# Walking a Three-Helix Minibinder Across a Calponin-Homology Domain

Our target is the calponin-homology (CH) domain-containing protein from Meloidogyne.

Target sequence: MSAPRSVASGVGAAVMNKQASKYNEVEGELLLNWIKKVTGENIAINGTRENFVKQLKDGTLLCKFANKIVPNSITKAQAKPNSTFQYMNNLELFLTFISSQGVPREEQFRAVDLVESRDLYSVCMTLNSLGRILERQGKTHPEQVKSSEILNLGTGDQVRLRV

Starting binder: MIEELIEQMYEFFKERRKERFGLSDEDLEAIKEVLDSLDPSEISEEELDRIFMDLMRRAYRAERR

This is the structural model for those sequences.
Amino acid sequence: MSAPRSVASGVGAAVMNKQASKYNEVEGELLLNWIKKVTGENIAINGTRENFVKQLKDGTLLCKFANKIVPNSITKAQAKPNSTFQYMNNLELFLTFISSQGVPREEQFRAVDLVESRDLYSVCMTLNSLGRILERQGKTHPEQVKSSEILNLGTGDQVRLRV
Amino acid sequence: MIEELIEQMYEFFKERRKERFGLSDEDLEAIKEVLDSLDPSEISEEELDRIFMDLMRRAYRAERR
Repeated sequence: MSAPRSVASGVGAAVMNKQASKYNEVEGELLLNWIKKVTGENIAINGTRENFVKQLKDGTLLCKFANKIVPNSITKAQAKPNSTFQYMNNLELFLTFISSQGVPREEQFRAVDLVESRDLYSVCMTLNSLGRILERQGKTHPEQVKSSEILNLGTGDQVRLRV
Repeated sequence: MIEELIEQMYEFFKERRKERFGLSDEDLEAIKEVLDSLDPSEISEEELDRIFMDLMRRAYRAERR
């Protein structure tokens, strides 16, 4: 189950879950590029599902990313994880950071969505939600799809107006 | 070694019970019972990882309430 925006109780979650299962490689690439620029890590940024999972699965890159945004926000991450538990632990540390930044629970991925490659769209939603919060604070944010068309990252109740 | 991992897994849930998962005392006790039932001399790391993932799914269900 991804973390969709609340459209309606359970039924709306089912509809958003179907859409949330559609990962967009262009968005994946933009998000990996954002993380690369913030962390300074030399990673491949192509948005294929395989690369998105490869770069993020063990949680180390995401924890470094959090620490660049707020220094010392994650001090207990395993730097060289080698088990599913350690991957999950790193990702849950990142999600605790995400919560601390004010991302609503319904916009957060579950670590299992990434570790088991079950819902990469929810990972993108979480990162974009963080990006919107940071942008409002005058901080870093990802590059966005040109808004000559766009509004479909959320419920659509607000439209980005850069026409 | 396995014993230490099992203890780390319990501490993982205990530390995050309120802020991340909303685990009740009953939920945490159920997790402890599963972990206490494991025989460290017989369980593989792969099986322990699968049990941990099942406990994670339980924690996700508790959060939804």

Every structure here is computed, and every change in binding reflects how a structure prediction model scores that variant's interface; nothing has been measured.

## Where helices 1 and 3 meet Thr84, Phe85 and Met88

The first mutant is D49S, on helix 3 of the binder. In the parent, Asp49 rests against the target's Thr84. The predicted effect is neutral, and the parent stays as it was. Ser49 keeps only a faint contact with Thr84, so the aspartate's touch there probably contributes little.

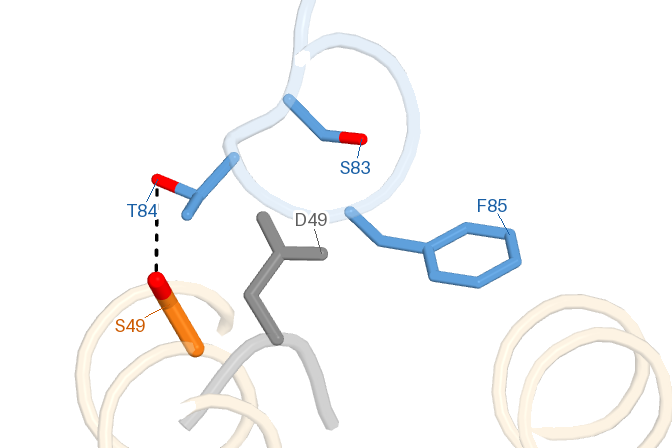
Binder edit D49S near the target's Ser83, Thr84 and Phe85, with the old side chain in gray, the new one in orange and target residues in blue. Throughout, dashed lines are the polar contacts of just the one model drawn; the discussion ignores those that don't recur across predictions.

Next is M56F, further along helix 3. Met56 lies against the target's Met88 and Glu92. This mutant is a poorer predicted binder, so Met56 stays. Phe56 still meets Met88 but trades Glu92 for Val112, while the binder's Met53 loses Val112 and its Glu63 no longer rests on Arg105. A bulkier, stiffer ring may be hard to fit here.

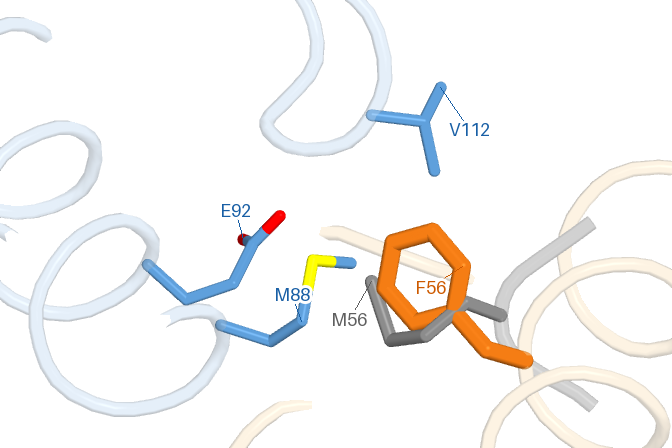
Binder edit M56F beside the target's Met88, Glu92 and Val112.

On helix 1 we try Q8G. Gln8 sits against the target's Phe85. Predicted affinity hardly moves, and the parent is kept. Gly8 has almost no contact with Phe85, and Glu63 of the binder loses its packing against Arg105. The glutamine side chain seems to add little at this edge.

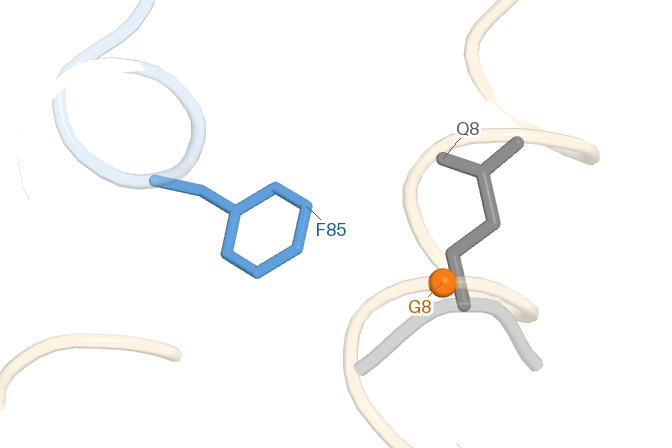
Binder edit Q8G beside the target's Phe85.

## The aromatic and methionine side chains of both helices

Now Y60G, on helix 3. Tyr60 does several jobs: it packs against the target's Arg110 and Val112, and its side chain hydrogen-bonds to Glu92 and to the backbone of Ala111. The edit is predicted to weaken binding, and the parent stands. Gly60 keeps just a trace of contact with Arg110. With no side chain, it can offer neither the packing nor the hydrogen bonds, which likely explains the drop.

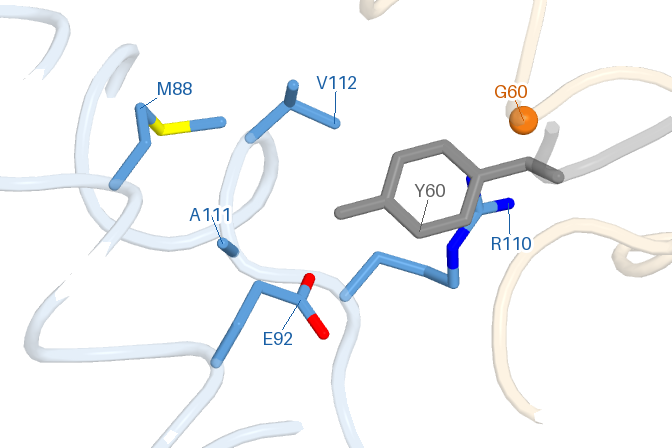
Binder edit Y60G among the target's Met88, Glu92, Arg110, Ala111 and Val112.

The next mutant carries two edits on helix 3, F52L and M56L. Phe52 covers the target's Phe85 and Met88; Met56 covers Met88 and Glu92. Predicted affinity falls sharply, and neither edit is carried forward. The model no longer places the binder with any confidence, so there are no new contacts to read. Losing the aromatic ring at 52 may hurt, but the pair can't be separated.

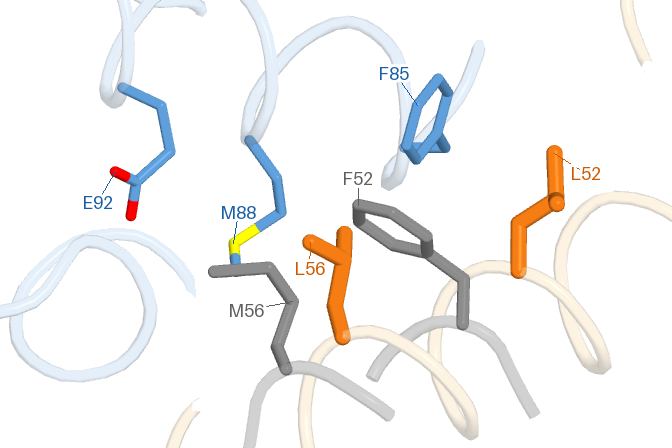
Binder edits F52L and M56L near the target's Phe85, Met88 and Glu92.

Back on helix 1, the edit is F12S. Phe12 nestles against the target's Phe85, Asn89 and Glu92. The predicted effect is strongly negative, and Phe12 remains. Again the model finds no placement it trusts. A small, polar serine can't replace the greasy surface of a phenylalanine, and that is the probable cause.

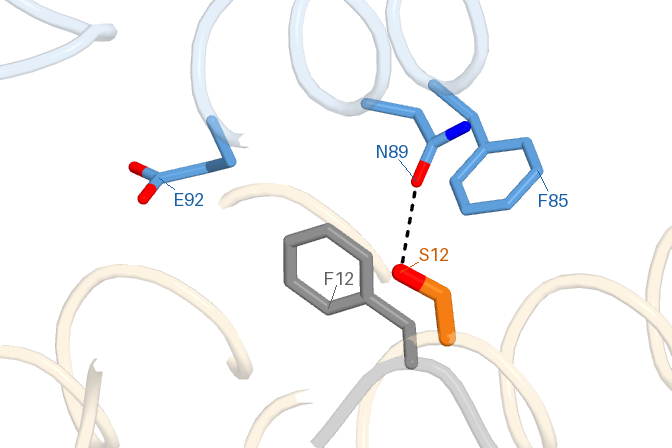
Binder edit F12S near the target's Phe85, Asn89 and Glu92.

Y60F removes only the hydroxyl group from Tyr60, the residue that packs on Arg110 and Val112 and hydrogen-bonds to Glu92 and the Ala111 backbone. Is that enough to matter? It is: this is a poorer predicted binder, and the tyrosine stays. Phe60 keeps both packing contacts but loses both hydrogen bonds, even as the binder's Glu63 gains a salt bridge with the target's Arg110. The hydroxyl appears to earn its place in this parent.

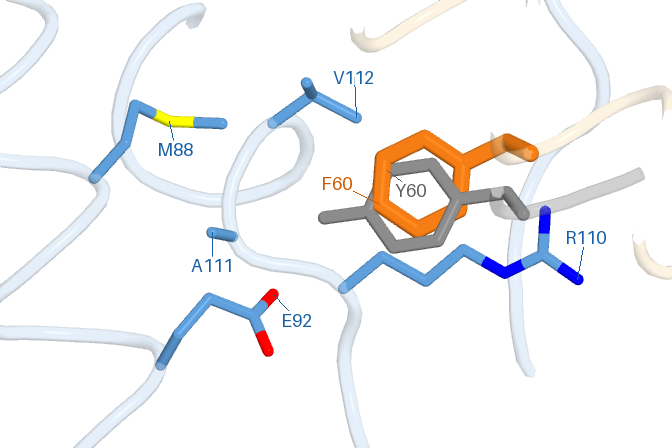
Binder edit Y60F among the target's Met88, Glu92, Arg110, Ala111 and Val112.

At position 12 we now go larger, with F12W. The parent's Phe12 touches Phe85, Asn89 and Glu92 of the target. The mutant is predicted to bind far more weakly, so the parent is unchanged. Trp12 still reaches Phe85 and Glu92 but not Asn89, and the binder's Arg16 loses its hydrogen bond to that same Asn89. The space probably suits phenylalanine's size better than tryptophan's.

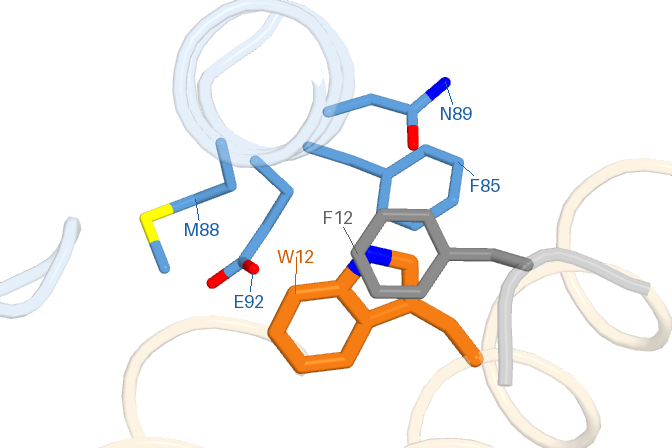
Binder edit F12W near the target's Phe85, Met88, Asn89 and Glu92.

Y60W also swaps in a larger ring, in place of the tyrosine that packs on Arg110 and Val112 and hydrogen-bonds to Glu92 and the Ala111 backbone. Predicted affinity falls, and Tyr60 is retained. Trp60 rests on Met88 and Val112, leaving Arg110 and making neither hydrogen bond. An aromatic ring alone does not seem to be enough here.

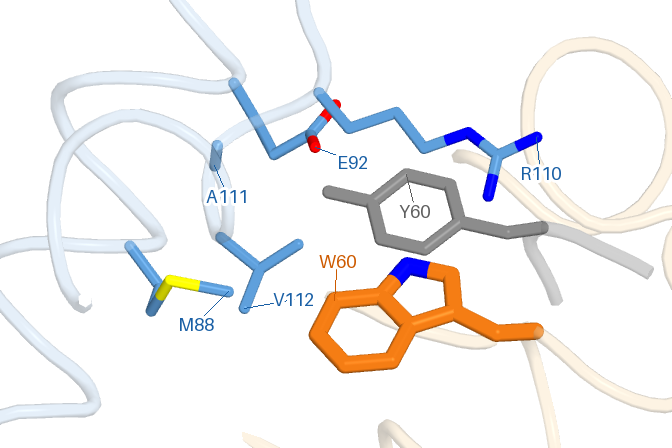
Binder edit Y60W among the target's Met88, Glu92, Arg110, Ala111 and Val112.

## Along helix 3, from Phe52 to Glu63

This mutant pairs E19D on helix 1 with F52I on helix 3. Glu19 has no steady contact with the target, while Phe52 sits on Phe85 and Met88. The combined predicted effect is neutral, and neither edit is kept. Asp19 also makes no steady contact; Ile52 keeps Phe85 and exchanges Met88 for Thr84. Isoleucine is still greasy, which may be why the pair is tolerated, though one edit could be masking the other.

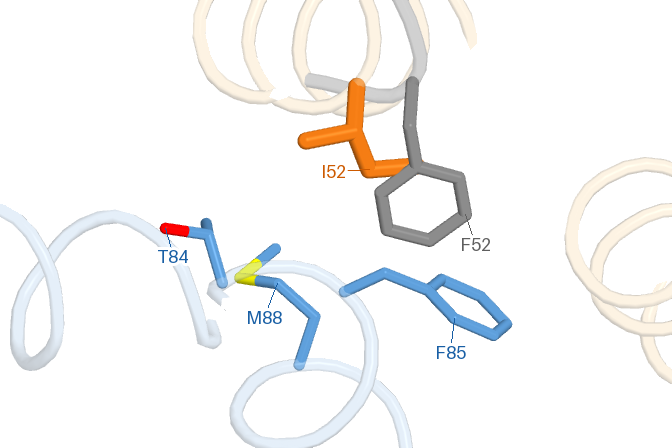
Binder edit F52I near the target's Thr84, Phe85 and Met88.

M53H comes next. Met53 is well buried against the target, touching Thr84, Met88, Val112 and Glu116. The edit is predicted to weaken binding, and the methionine stays. His53 keeps every one of those contacts except Val112, and the binder's Arg16 loses its hydrogen bond to Asn89. Histidine is more polar than methionine, so it likely suits this mostly greasy spot less well.

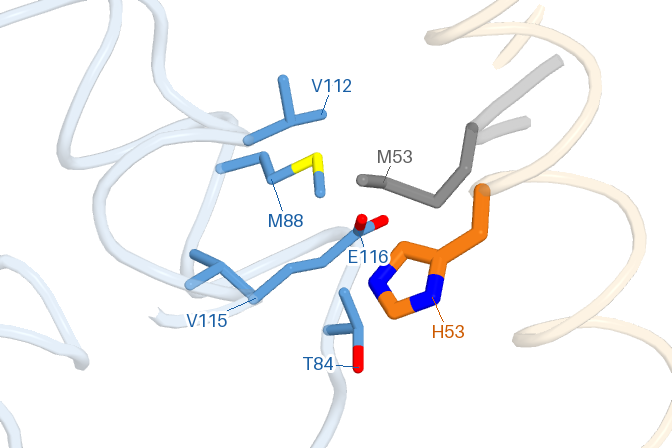
Binder edit M53H among the target's Thr84, Met88, Val112, Val115 and Glu116.

Two more helix 3 edits arrive together: D54E and E63Q. Asp54 has no steady target contact; Glu63 packs against the target's Arg105 and forms a salt bridge with it. This mutant is a better predicted binder, and both edits are carried into the new parent. Glu54 still has no steady contact, and Gln63 keeps the packing but gives up the salt bridge. The contacts don't explain the gain, and we can't say which edit provides it.

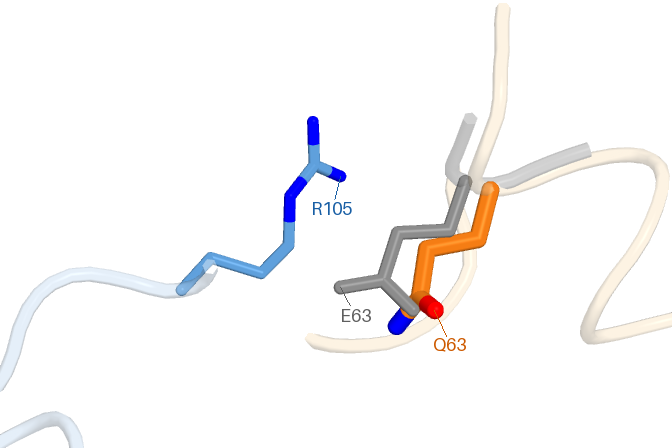
Binder edit E63Q beside the target's Arg105.

## Around Val112, Arg110 and Arg118, and back to helix 1

On this new parent we make M56Y and R57K, neighbors on helix 3. Met56 now touches only the target's Met88, and Arg57 lies near Arg118, a like charge. The predicted effect is negative, and the parent holds. Tyr56 gains Val112 and a hydrogen bond to Glu92; Lys57 gains a salt bridge with Glu116 but stays near Arg118. Elsewhere, the binder's Arg20 and Asp49 lose hydrogen bonds to Ser99 and Thr84, and Met53 loses Val112. Those losses may outweigh the gains, but the two edits can't be told apart.

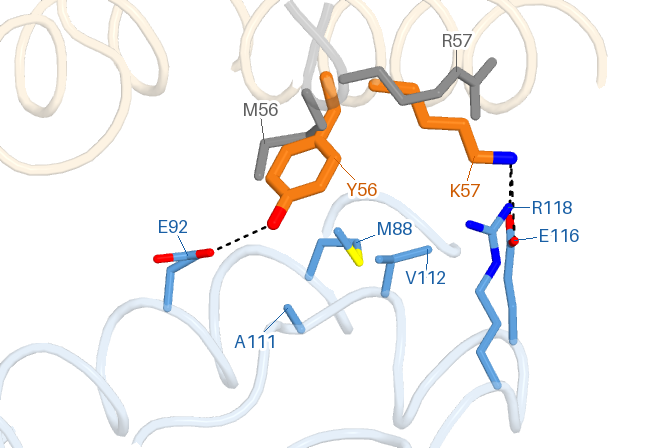
Binder edits M56Y and R57K among the target's Met88, Glu92, Ala111, Val112, Glu116 and Arg118.

Y60D puts a negative charge at position 60. In this parent, Tyr60 packs on Arg110 and Val112, and its side chain hydrogen-bonds to the backbone of Ala111 and Val112. The mutant is a poorer predicted binder, so tyrosine stays for now. Asp60 forms a salt bridge with Arg110 and still touches Val112; the binder's Met56 gains Val112, while Arg20 loses its hydrogen bond to Ser99. One new charge pair seemingly doesn't repay what the tyrosine gave.

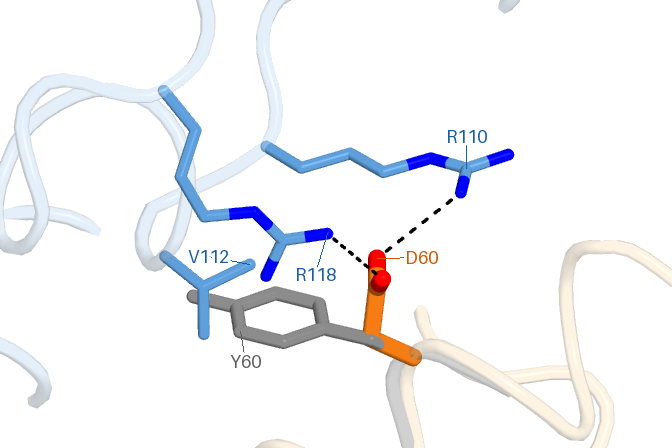
Binder edit Y60D near the target's Arg110, Val112 and Arg118, with the old binder laid onto the new pose.

Helix 1 gets a double mutant, Q8F with E15A. Gln8 rests on the target's Phe85, and Glu15 only grazes Lys76. Predicted affinity drops steeply, and the parent is unchanged. Phe8 still meets Phe85, but Ala15 has no steady contact. The binder's Arg20 loses its hydrogen bond to Ser99, Met53 loses Val112, and Arg57 moves away from Arg118. These shifts don't clearly account for so large a fall, and neither edit can be singled out.

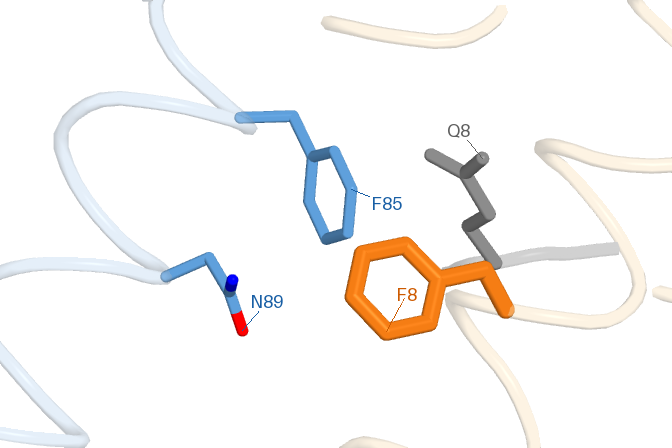
Binder edit Q8F near the target's Phe85 and Asn89.

## The helix 3 positions that face away, and position 60

A62S changes a helix 3 residue with no steady target contact. The edit is predicted to weaken binding, and Ala62 stays. Ser62 makes no steady contact either; the one recorded loss is the hydrogen bond from the binder's Arg20 to Ser99. That leaves the result largely unexplained.

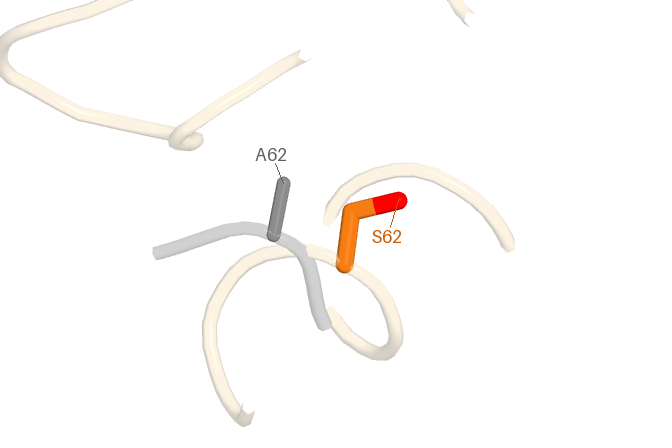
Binder edit A62S, with no target residue close enough to be drawn.

A59V is also on helix 3, and Ala59 likewise has no steady target contact. This one is predicted to strengthen binding, and Val59 joins the parent. Valine doesn't reach the target either. Instead, the binder's Phe21 gains contact with Glu92, while Met53 gives up Val112. Any benefit is presumably indirect, perhaps through how the greasier valine sits within the binder itself.

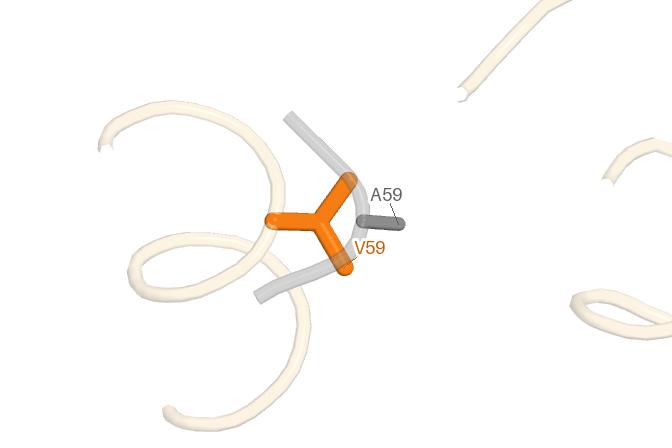
Binder edit A59V, with no target residue close enough to be drawn.

With Val59 in place, we repeat Y60D. As before, Tyr60 packs on Arg110 and Val112 and hydrogen-bonds to the backbone of Ala111 and Val112. This time predicted affinity rises, and Asp60 is carried forward. It now forms salt bridges with both Arg110 and Arg118 while keeping Val112. The binder's Phe12 also gains Met88, Asp49 gains Ser83, and Arg64 packs on Arg110. A negative charge between two positive ones is a plausible reason, and the second arginine is what the earlier attempt lacked.

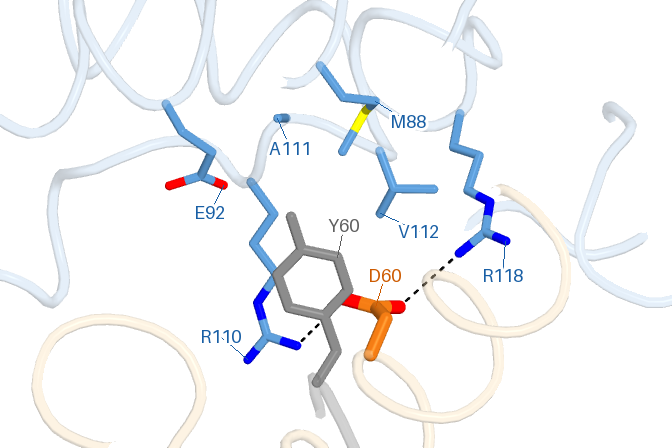
Binder edit Y60D among the target's Met88, Glu92, Arg110, Ala111, Val112 and Arg118.

That mutant is the overall best. It carries D54E, E63Q, A59V and Y60D, and is predicted to bind far better than the starting design.

Final binder: MIEELIEQMYEFFKERRKERFGLSDEDLEAIKEVLDSLDPSEISEEELDRIFMELMRRVDRAQRR

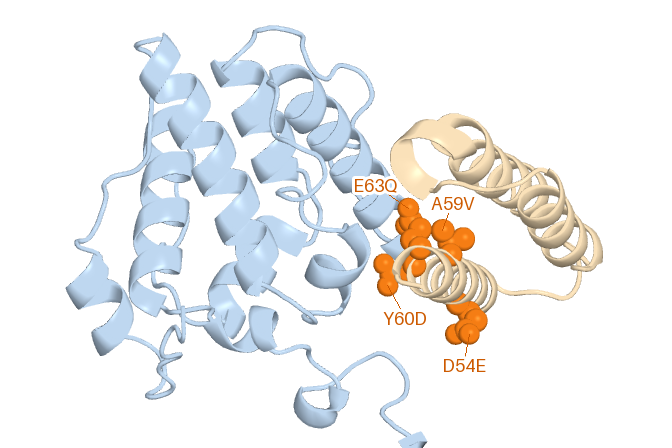
The whole final complex, with the target in pale blue, the binder in pale orange and the side chains that differ from the start as orange spheres.

## What this target wants from a binder

The predictions favor a greasy center. Position 12 wants phenylalanine against Phe85, Asn89 and Glu92: both serine and tryptophan cost a great deal. Position 53 favors methionine over histidine. Position 56 also favors methionine, since phenylalanine does worse alone, and tyrosine and leucine do worse in pairs. At 52, keep a greasy side chain: isoleucine passes alongside E19D, while leucine fails alongside M56L, so that lesson stays tentative.

Position 60 depends on its surroundings. Tyrosine beats glycine, phenylalanine and tryptophan in the starting design, and beats aspartate until Val59 is present. After that, aspartate is favored, facing Arg110 and Arg118.

The edges are more forgiving. Serine at 49 and glycine at 8 change little, though phenylalanine at 8, paired with E15A, goes badly. Away from the target, valine at 59 helps and serine at 62 hurts, so residues without contacts still deserve attention. Glutamine at 63 is favored only as a partner of D54E.

In the final model, Arg20 pairs with Glu92 and Arg57 with Glu116. Both look sensible to keep, but no edit tests either one alone. What to avoid, on these predictions, is a polar residue at 12 or 53, or a bulkier ring at 12 or 56.